# Mutating a nanobody against a bacterial Killer protein

The target is the bacterial Killer protein: MIRSFRHKGLQRYFETGSTAGIHARHARKISLRLAVLNQAIRPADVDLPGFFLHPLTGDRKGIWAVTVSGNWRITFEFRDGDVFIVNYEDYH

The starting nanobody, numbered sequentially along its chain, is: QVQLVETGGGLVQAGGSLRLSCAASGSTFSDYVMGWFRQAPGKEREFVATIHWSGLITYYADSVKGRFTISRDNGKNMVYLQMHSLKPEDTAIYYCAATRGLGGRSVSAFDYWGQGTQVTVSS

The predicted pose of the binder on its target:
């Protein structure tokens, strides 16, 4: 279950469906990824086709990412079967 | 915008089965997370089930898990609640609900509501 967000626009979308704080063109992909995260109890539950689930390395070790579109990703941490610090990021 | 109309309520004996239907009107049904809620006399409206617009992700209240199944048909703009092993405590008005968000277990997570259909389970 998702317990916290870092990204306020993503949290607002999760709670209300408002796209004011995210790119509207990503909304359907974000919706599916958040719904899967909210059911997930382990990282393997998020390893779906097209998500490209992977752990981050270096100073971001302990963080997971899924691809939304292009360079945009949802990142998160797993702790005791729950999902924390969900963020929405553009990578270069 | 979406308008929701529930059908299929009625009187049923304890242990029986009933299938509720929710017809949605609007061009964007496939964008909505759909849910079923219920309200017994003198109680607050309570969560029963939700289904993601993909049809792949469902949640159930603990009191109905294993007995009720939510489903959707995006081609027909329909949501269903198949109910088995009905109990007198399942007696309530059942409401169909919709949101563009991810939904949830709270009434406040849903923006659009039907008028409800009565389910009465006799002992």
């Amino acid at each position: 279950m998702i317990r916290s967000f870092r990204h306020k626009g993503l949290q607002r979308y999760f709670e209300t469906g408002s796209t004011a704080g995210i790119h509207a063109r990503h909304a359907r992909k974000i919706s599916l990824r958040l719904a899967v995260l909210n059911q997930a109890i382990r990282p393997a539950d998020v390893d779906l086709p097209g998500f490209f689930l992977h752990p981050l390395t270096g100073d971001r070790k302990g963080i997971w990412a899924v691809t939304v579109s292009g360079n945009w990703r949802i990142t998160f941490e797993f702790r005791d079967g729950d999902v924390f610090i969900v963020n929405y990021e553009d990578y270069h | 915008q979406v308008q929701l109309v529930e059908t299929g309520g009625g009187l049923v004996q304890a242990g029986g089965s009933l299938r509720l239907s929710c017809a949605a009107s609007g061009s964007t049904f496939s964008d909505y997370v759909m849910g079923w809620f219920r309200q017994a006399p003198g109680k607050e409206r309570e969560f029963v089930a939700t289904i993601h617009w993909s049809g792949l992700i469902t949640y159930y209240a603990d009191s109905v898990k294993g007995r009720f199944t939510i489903s959707r048909d995006n081609g027909k703009n329909m949501v269903y609640l198949q109910m088995h092993s009905l109990k007198p405590e399942d007696t309530a008005i059942y409401y169909c609900a919709a949101t563009r968000g991810l939904g949830g277990r709270s009434v406040s997570a849903f923006d659009y509501w039907g008028q409800g259909t009565q389910v009465t389970v006799s002992s």

Every structure and outcome here reflects how a computational model sees the interface, and none comes from a laboratory measurement.

## 1. S30A

What does S30A do in CDR1, where the binder's serine only grazes target R28?

Predicted binding is essentially unchanged, so the starting nanobody remains the template, the best design so far. Alanine grazes R28 too, suggesting that the hydroxyl contributes little.

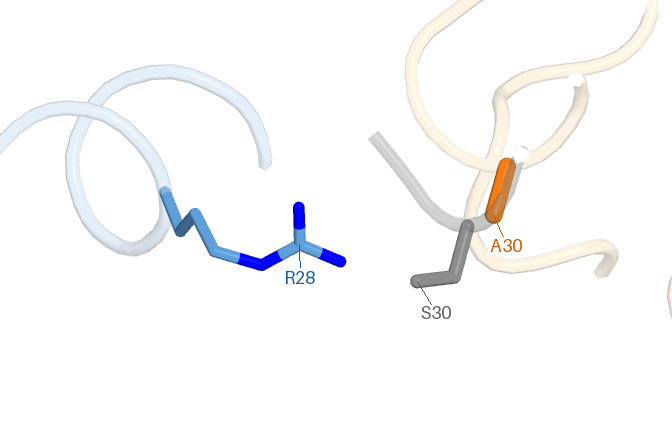
S30A beside target R28, with the old side chain gray, the new one orange and the target residue blue. Here and below, any dashes link polar atoms that lie close in one sampled model; the description keeps to bonds found in a majority of the models.

## 2. D31V

Binder D31 forms a salt bridge with target R28. How does D31V fare?

It is predicted to destabilize the complex and is dropped. The model finds no reliable pose, probably because nonpolar valine offers arginine neither a charge nor a hydrogen-bond partner.

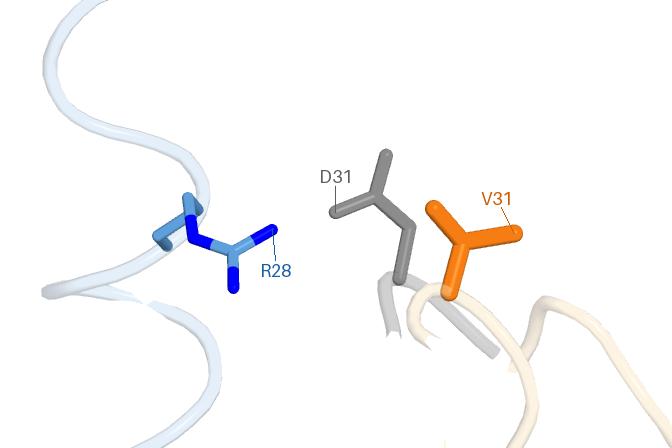
D31V beside target R28.

## 3. I57V/L102M/D111T

Binder I57 rests against target A35, V36 and Q39. Binder L102 nestles among target Y13, F14, S31, L34 and A35, with a hydrogen bond between its backbone and that of F14. Binder D111 has no steady partner. What follows from I57V/L102M/D111T?

Predicted stability is about the same, and the template stands. V57 keeps isoleucine's contacts, M102 loses Y13 and the hydrogen bond but keeps the rest, and T111 remains uninvolved. Similar hydrophobic side chains seem acceptable at 57 and 102.

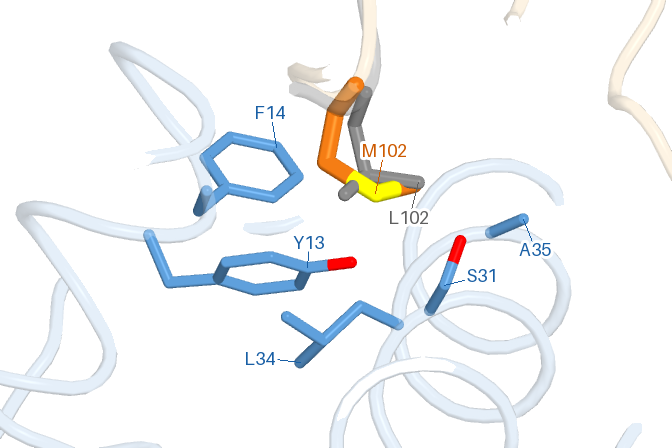
L102M among target Y13, F14, S31, L34 and A35.

## 4. D31W/I57W/R100I

D31W/I57W/R100I changes the salt-bridge partner of target R28, the isoleucine on target A35, V36 and Q39, and an arginine brushing target G17. What is the effect?

Predicted binding is far weaker, and the variant is discarded. It cannot be placed with confidence. Tryptophan may crowd the target helix at 57 or spoil the polar pairing at 31, but the effects cannot be separated.

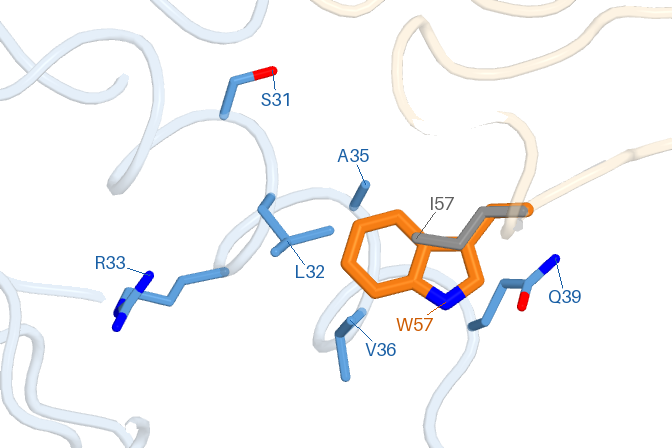
I57W laid onto the template's pose, with target S31, L32, R33, A35, V36 and Q39.

## 5. L102G

What happens with L102G, at the CDR3 leucine touching target Y13, F14, S31, L34 and A35?

The mutation is predicted to destabilize the complex greatly and is not kept. No dependable pose emerges. Glycine probably leaves a largely hydrophobic pocket empty and may also loosen the loop.

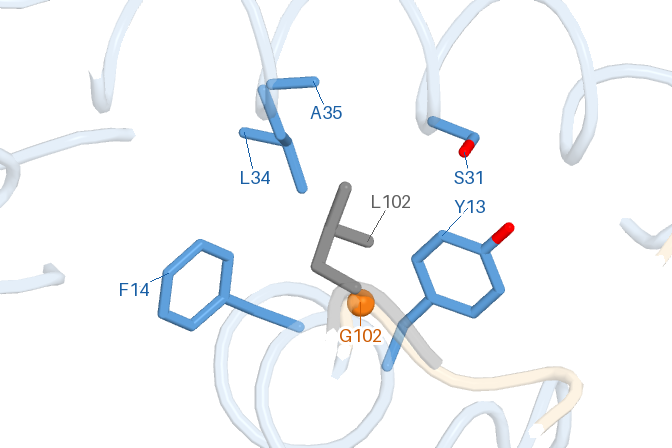
L102G laid onto the template's pose, with target Y13, F14, S31, L34 and A35.

## 6. D31S

How does D31S, which puts a small polar residue in place of the aspartate paired with target R28, affect the complex?

Predicted binding is weaker, so aspartate stays. The variant's pose is uncertain. Serine can form hydrogen bonds, but it may be too short to engage R28.

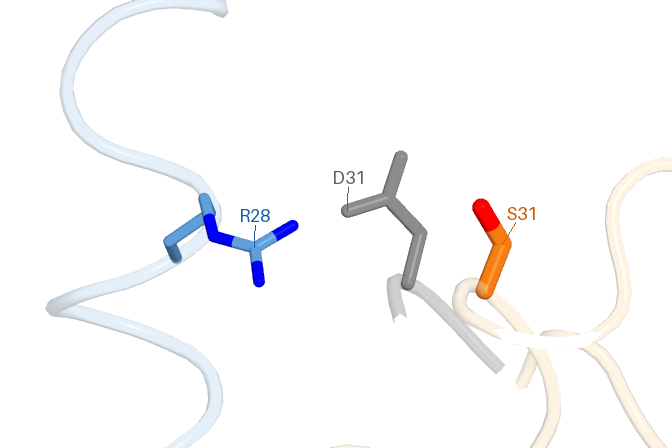
D31S beside target R28.

## 7. G103L

Binder G103, in CDR3, makes no lasting contact with the target. What does G103L do?

It is predicted to stabilize the complex, and this variant becomes the template. L103 lies against target F14 and E15, while binder L102 loses contact with target Y13 and A35. Covering the phenylalanine and the nonpolar stem of the glutamate plausibly outweighs that loss.

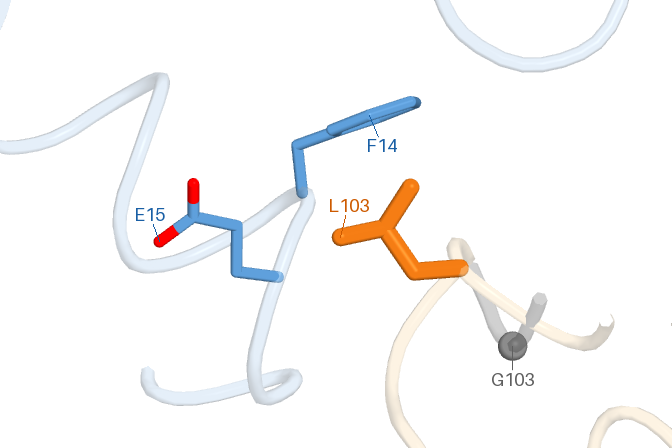
G103L with target F14 and E15.

## 8. G104M/V107I/S108D

Further along CDR3, G104, V107 and S108 all lack steady target contacts. What comes of G104M/V107I/S108D?

Predicted binding is far stronger, and all three mutations join G103L in the template. None of the new residues holds a target contact, although binder H52 now also presses against target S31. The contacts do not explain so large a gain. A change in the loop's preferred shape is possible, and no single mutation can be credited.

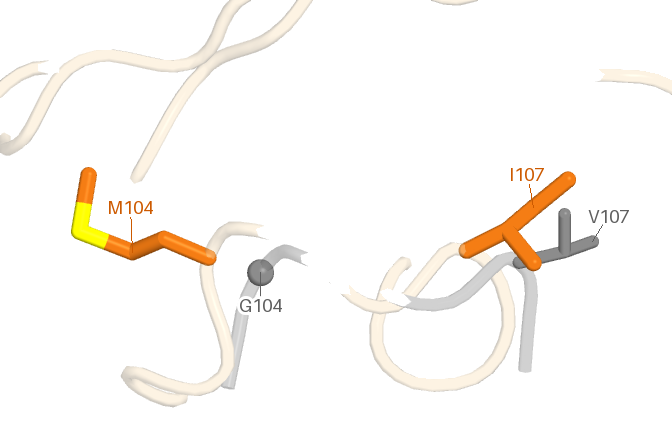
G104M and V107I, with no target residue close enough to draw.

## 9. I57W/Y59L/L103Y

Binder I57 touches target A35, V36 and Q39, binder Y59 leans on Q39, and binder L103 covers target F14 and E15. How does I57W/Y59L/L103Y compare with the template?

The complex is predicted to be much less stable, so the variant is set aside. No trustworthy pose is found. Sharing I57W with variant 4 casts suspicion on bulk at 57, though neither variant isolates it.

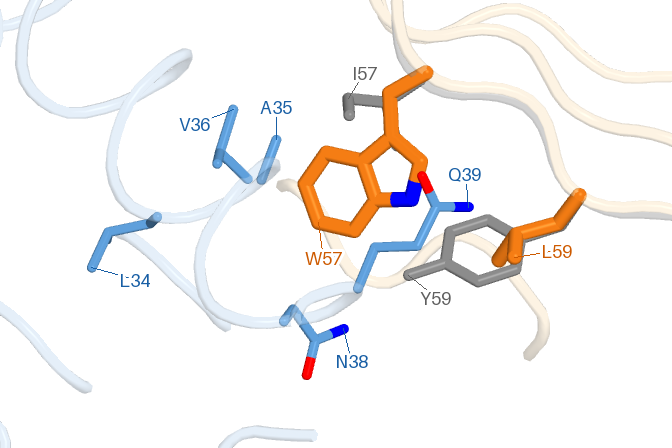
I57W and Y59L laid onto the template's pose, with target L34, A35, V36, N38 and Q39.

## 10. H52Y

In CDR2, H52 hydrogen-bonds to target S31 and sits against target S31, L32 and A35. What does H52Y bring?

Much weaker binding is predicted, and histidine stays. The model cannot settle on a pose. Tyrosine's larger ring and more distant polar group probably cannot reproduce histidine's fit against the helix.

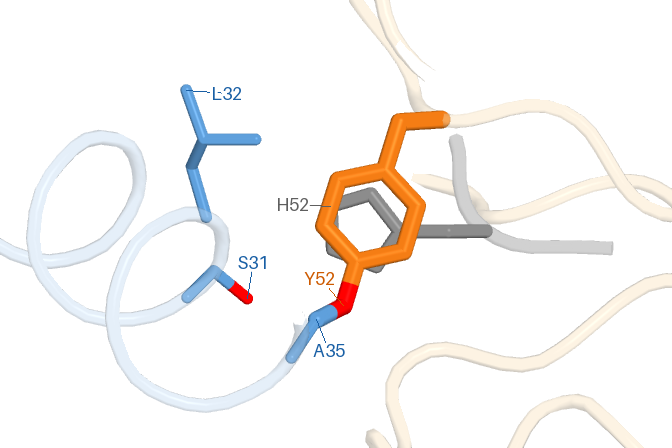
H52Y with target S31, L32 and A35.

## 11. I57T/Y59F/R100Y

Binder I57 and Y59 together cover target A35, V36 and Q39, while binder R100 skims target Y13, T16 and G17. What is the result of I57T/Y59F/R100Y?

The combination is predicted to destabilize the complex severely and is dropped. T57 loses V36, F59 keeps Q39, Y100 skims only T16 and G17, and binder H52 loses its packing against target S31. Smaller, more polar threonine may cover the hydrophobic patch poorly, but the other mutations could contribute.

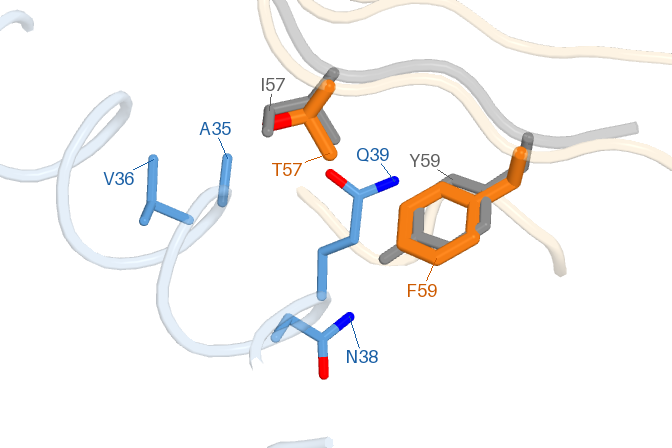
I57T and Y59F with target A35, V36, N38 and Q39.

## 12. L102F

Binder L102 now touches target F14, S31 and L34 and retains its backbone hydrogen bond to F14. How does L102F turn out?

Predicted binding is far weaker, so leucine is retained. There is no reliable pose to inspect. Since glycine also fares badly and flexible methionine is tolerated in variant 3, the pocket seems to need filling but to lack room for a rigid ring.

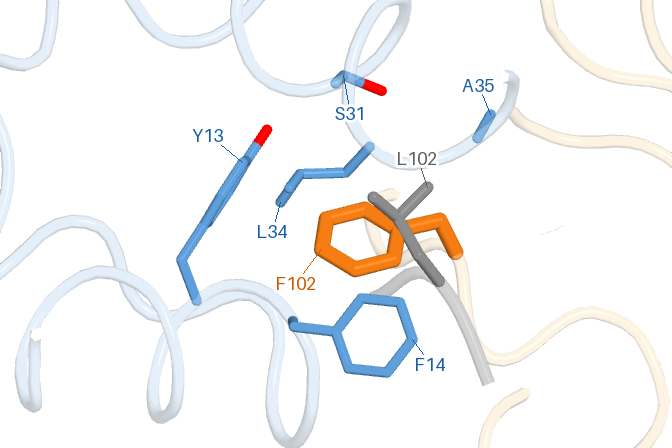
L102F among target Y13, F14, S31, L34 and A35.

## 13. L56S

What does L56S do in CDR2, where the leucine only just reaches target L32?

Predicted stability hardly moves, and the template is unchanged. S56 still brushes L32. Binder W53 gains contact with L32, while binder H52 loses packing against target S31. Position 56 appears too peripheral for its hydrophobicity to matter much.

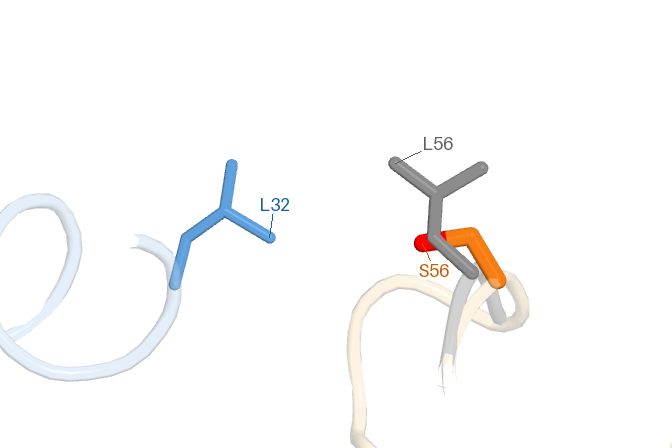
L56S beside target L32.

## 14. D31N

D31N replaces the aspartate in the salt bridge to target R28 with its neutral amide. What follows?

Binding is predicted to be about as strong, and the template keeps D31. N31 hydrogen-bonds to R28, while binder H52 loses packing against target S31. Set beside valine and serine, this suggests that a hydrogen-bond acceptor with enough reach matters more than charge.

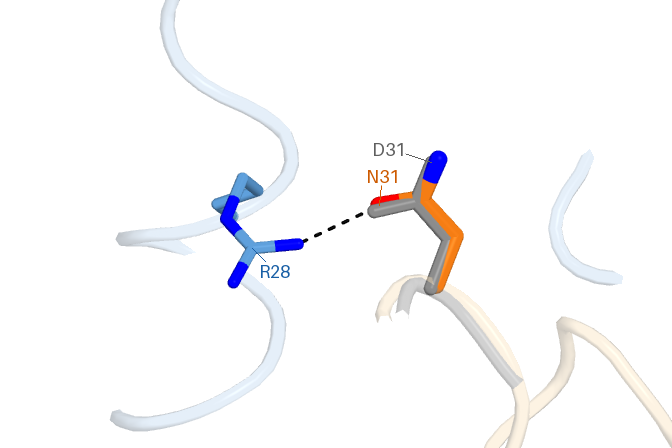
D31N beside target R28.

## 15. L56I

How does L56I, which moves the branch point of the side chain grazing target L32, affect the complex?

The predicted effect is neutral, and the mutation is not adopted. I56 lightly touches target L32 and L48. Again binder W53 gains target L32, and binder H52 loses packing against target S31. This fits a permissive position at the rim.

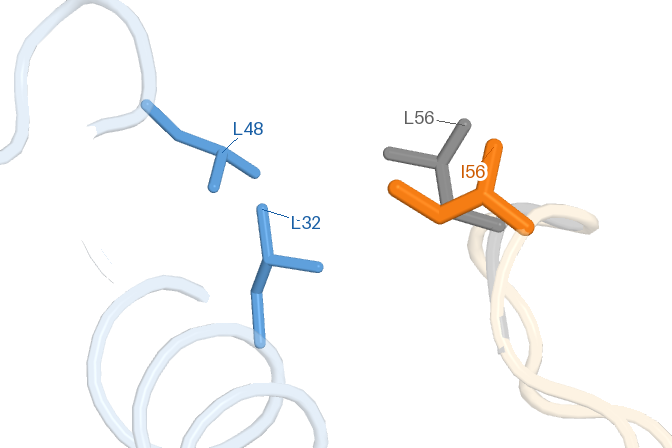
L56I with target L32 and L48.

## 16. T58L

Binder T58 hydrogen-bonds through its backbone to target Q39. What happens with T58L?

Predicted binding stays level, leaving the template in place. L58 keeps the bond, although binder H52 loses packing against target S31. A main-chain interaction presumably depends little on the attached side chain.

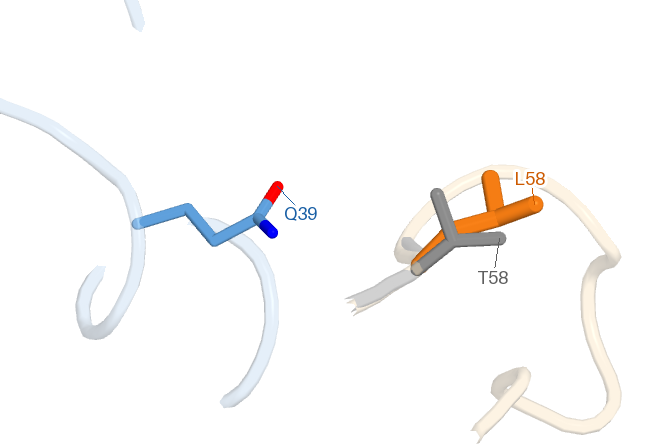
T58L beside target Q39.

## 17. W53P

Binder W53 lies against target R28 and S31 and hydrogen-bonds to the latter. What does W53P do?

It leaves predicted stability about the same and is not carried forward. P53 has no steady target contact, and binder S30 loses a backbone hydrogen bond to target R28. Binder H52, however, gains a hydrogen bond to the backbone of target S31. That may compensate, or tryptophan may contribute less than its contacts suggest.

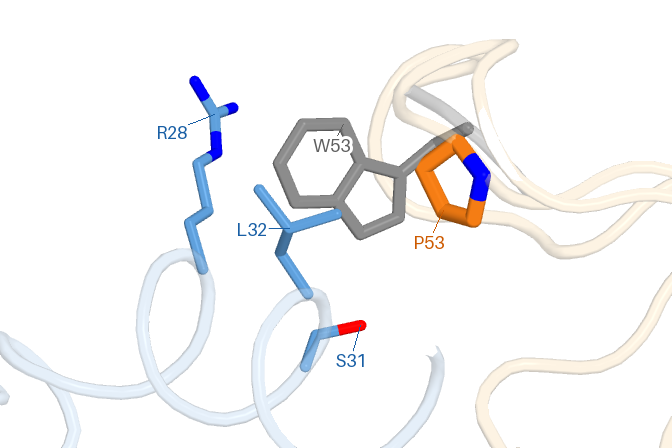
W53P with target R28, S31 and L32.

## 18. T58H

What is the effect of T58H, which puts a polar ring on the residue whose backbone bonds to target Q39?

No real change in binding is predicted, so the template stands. H58 makes the same backbone bond, supporting the idea that this side chain matters little.

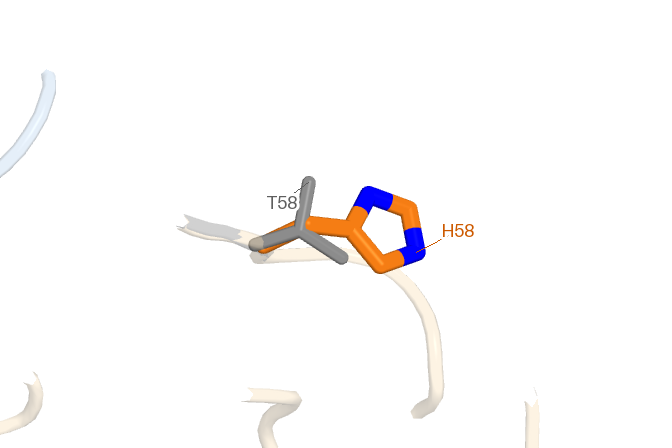
T58H, with no target residue close enough to draw.

## 19. S54R/Y59R/L103M

Binder S54 brushes target L32, binder Y59 rests on target Q39, and binder L103 meets target F14 and E15. How does S54R/Y59R/L103M fare?

Predicted binding is far weaker, and the variant is rejected. Its placement is unreliable. Two long, charged arginines may suit this largely uncharged stretch of helix poorly, but no mutation is tested alone.

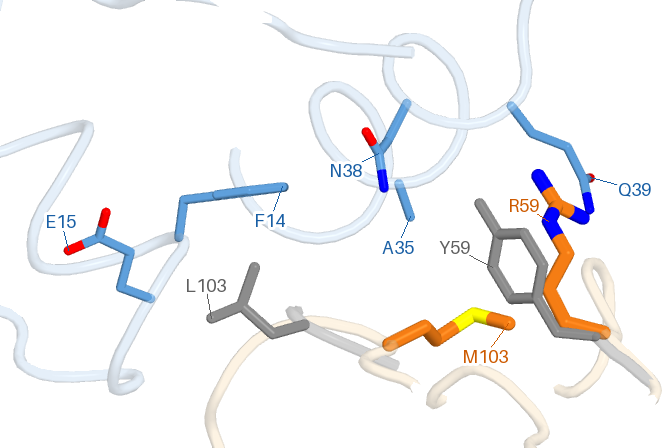
Y59R and L103M laid onto the template's pose, with target F14, E15, A35, N38 and Q39.

## What this target wants from a binder

The best design is variant 8, which carries G103L/G104M/V107I/S108D. Its modelled interface is confident, and its predicted binding is far stronger than that of the starting nanobody.

Its sequence is: QVQLVETGGGLVQAGGSLRLSCAASGSTFSDYVMGWFRQAPGKEREFVATIHWSGLITYYADSVKGRFTISRDNGKNMVYLQMHSLKPEDTAIYYCAATRGLLMRSIDAFDYWGQGTQVTVSS

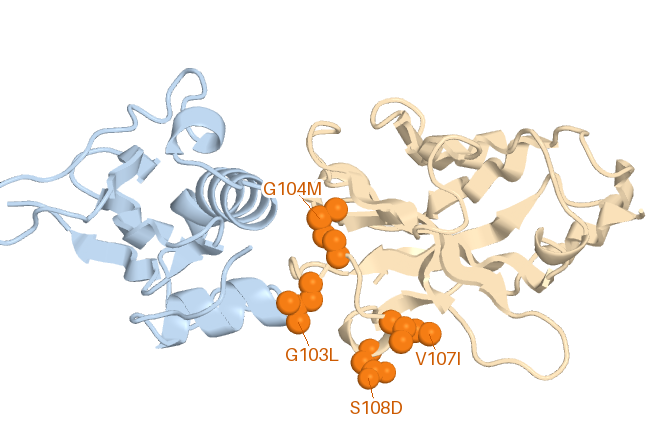
The final complex, with the target pale blue, the binder pale orange and the side chains that differ from the start as orange spheres.

In CDR3, the predictions favor a medium-sized, nonaromatic hydrophobic residue at 102, against target F14, S31 and L34, and leucine at 103, over target F14 and E15. They also favor binder M104, I107 and D108 as a set, despite their lack of steady contacts.

In CDR2, they favor histidine at 52, bonded to target S31, and isoleucine or probably valine at 57, on target A35, V36 and Q39. Tyrosine, resting on Q39, is the safest choice at 59, though it is only ever changed alongside other residues. In CDR1, position 31 does best with aspartate or asparagine facing target R28. Binder positions 30, 53, 56 and 58 tolerate the replacements tried without gaining from them.

The predictions argue against glycine or phenylalanine at 102, tyrosine at 52, and valine or serine at 31. Tryptophan and threonine at 57 also look unfavorable, although that evidence comes only from combined mutations.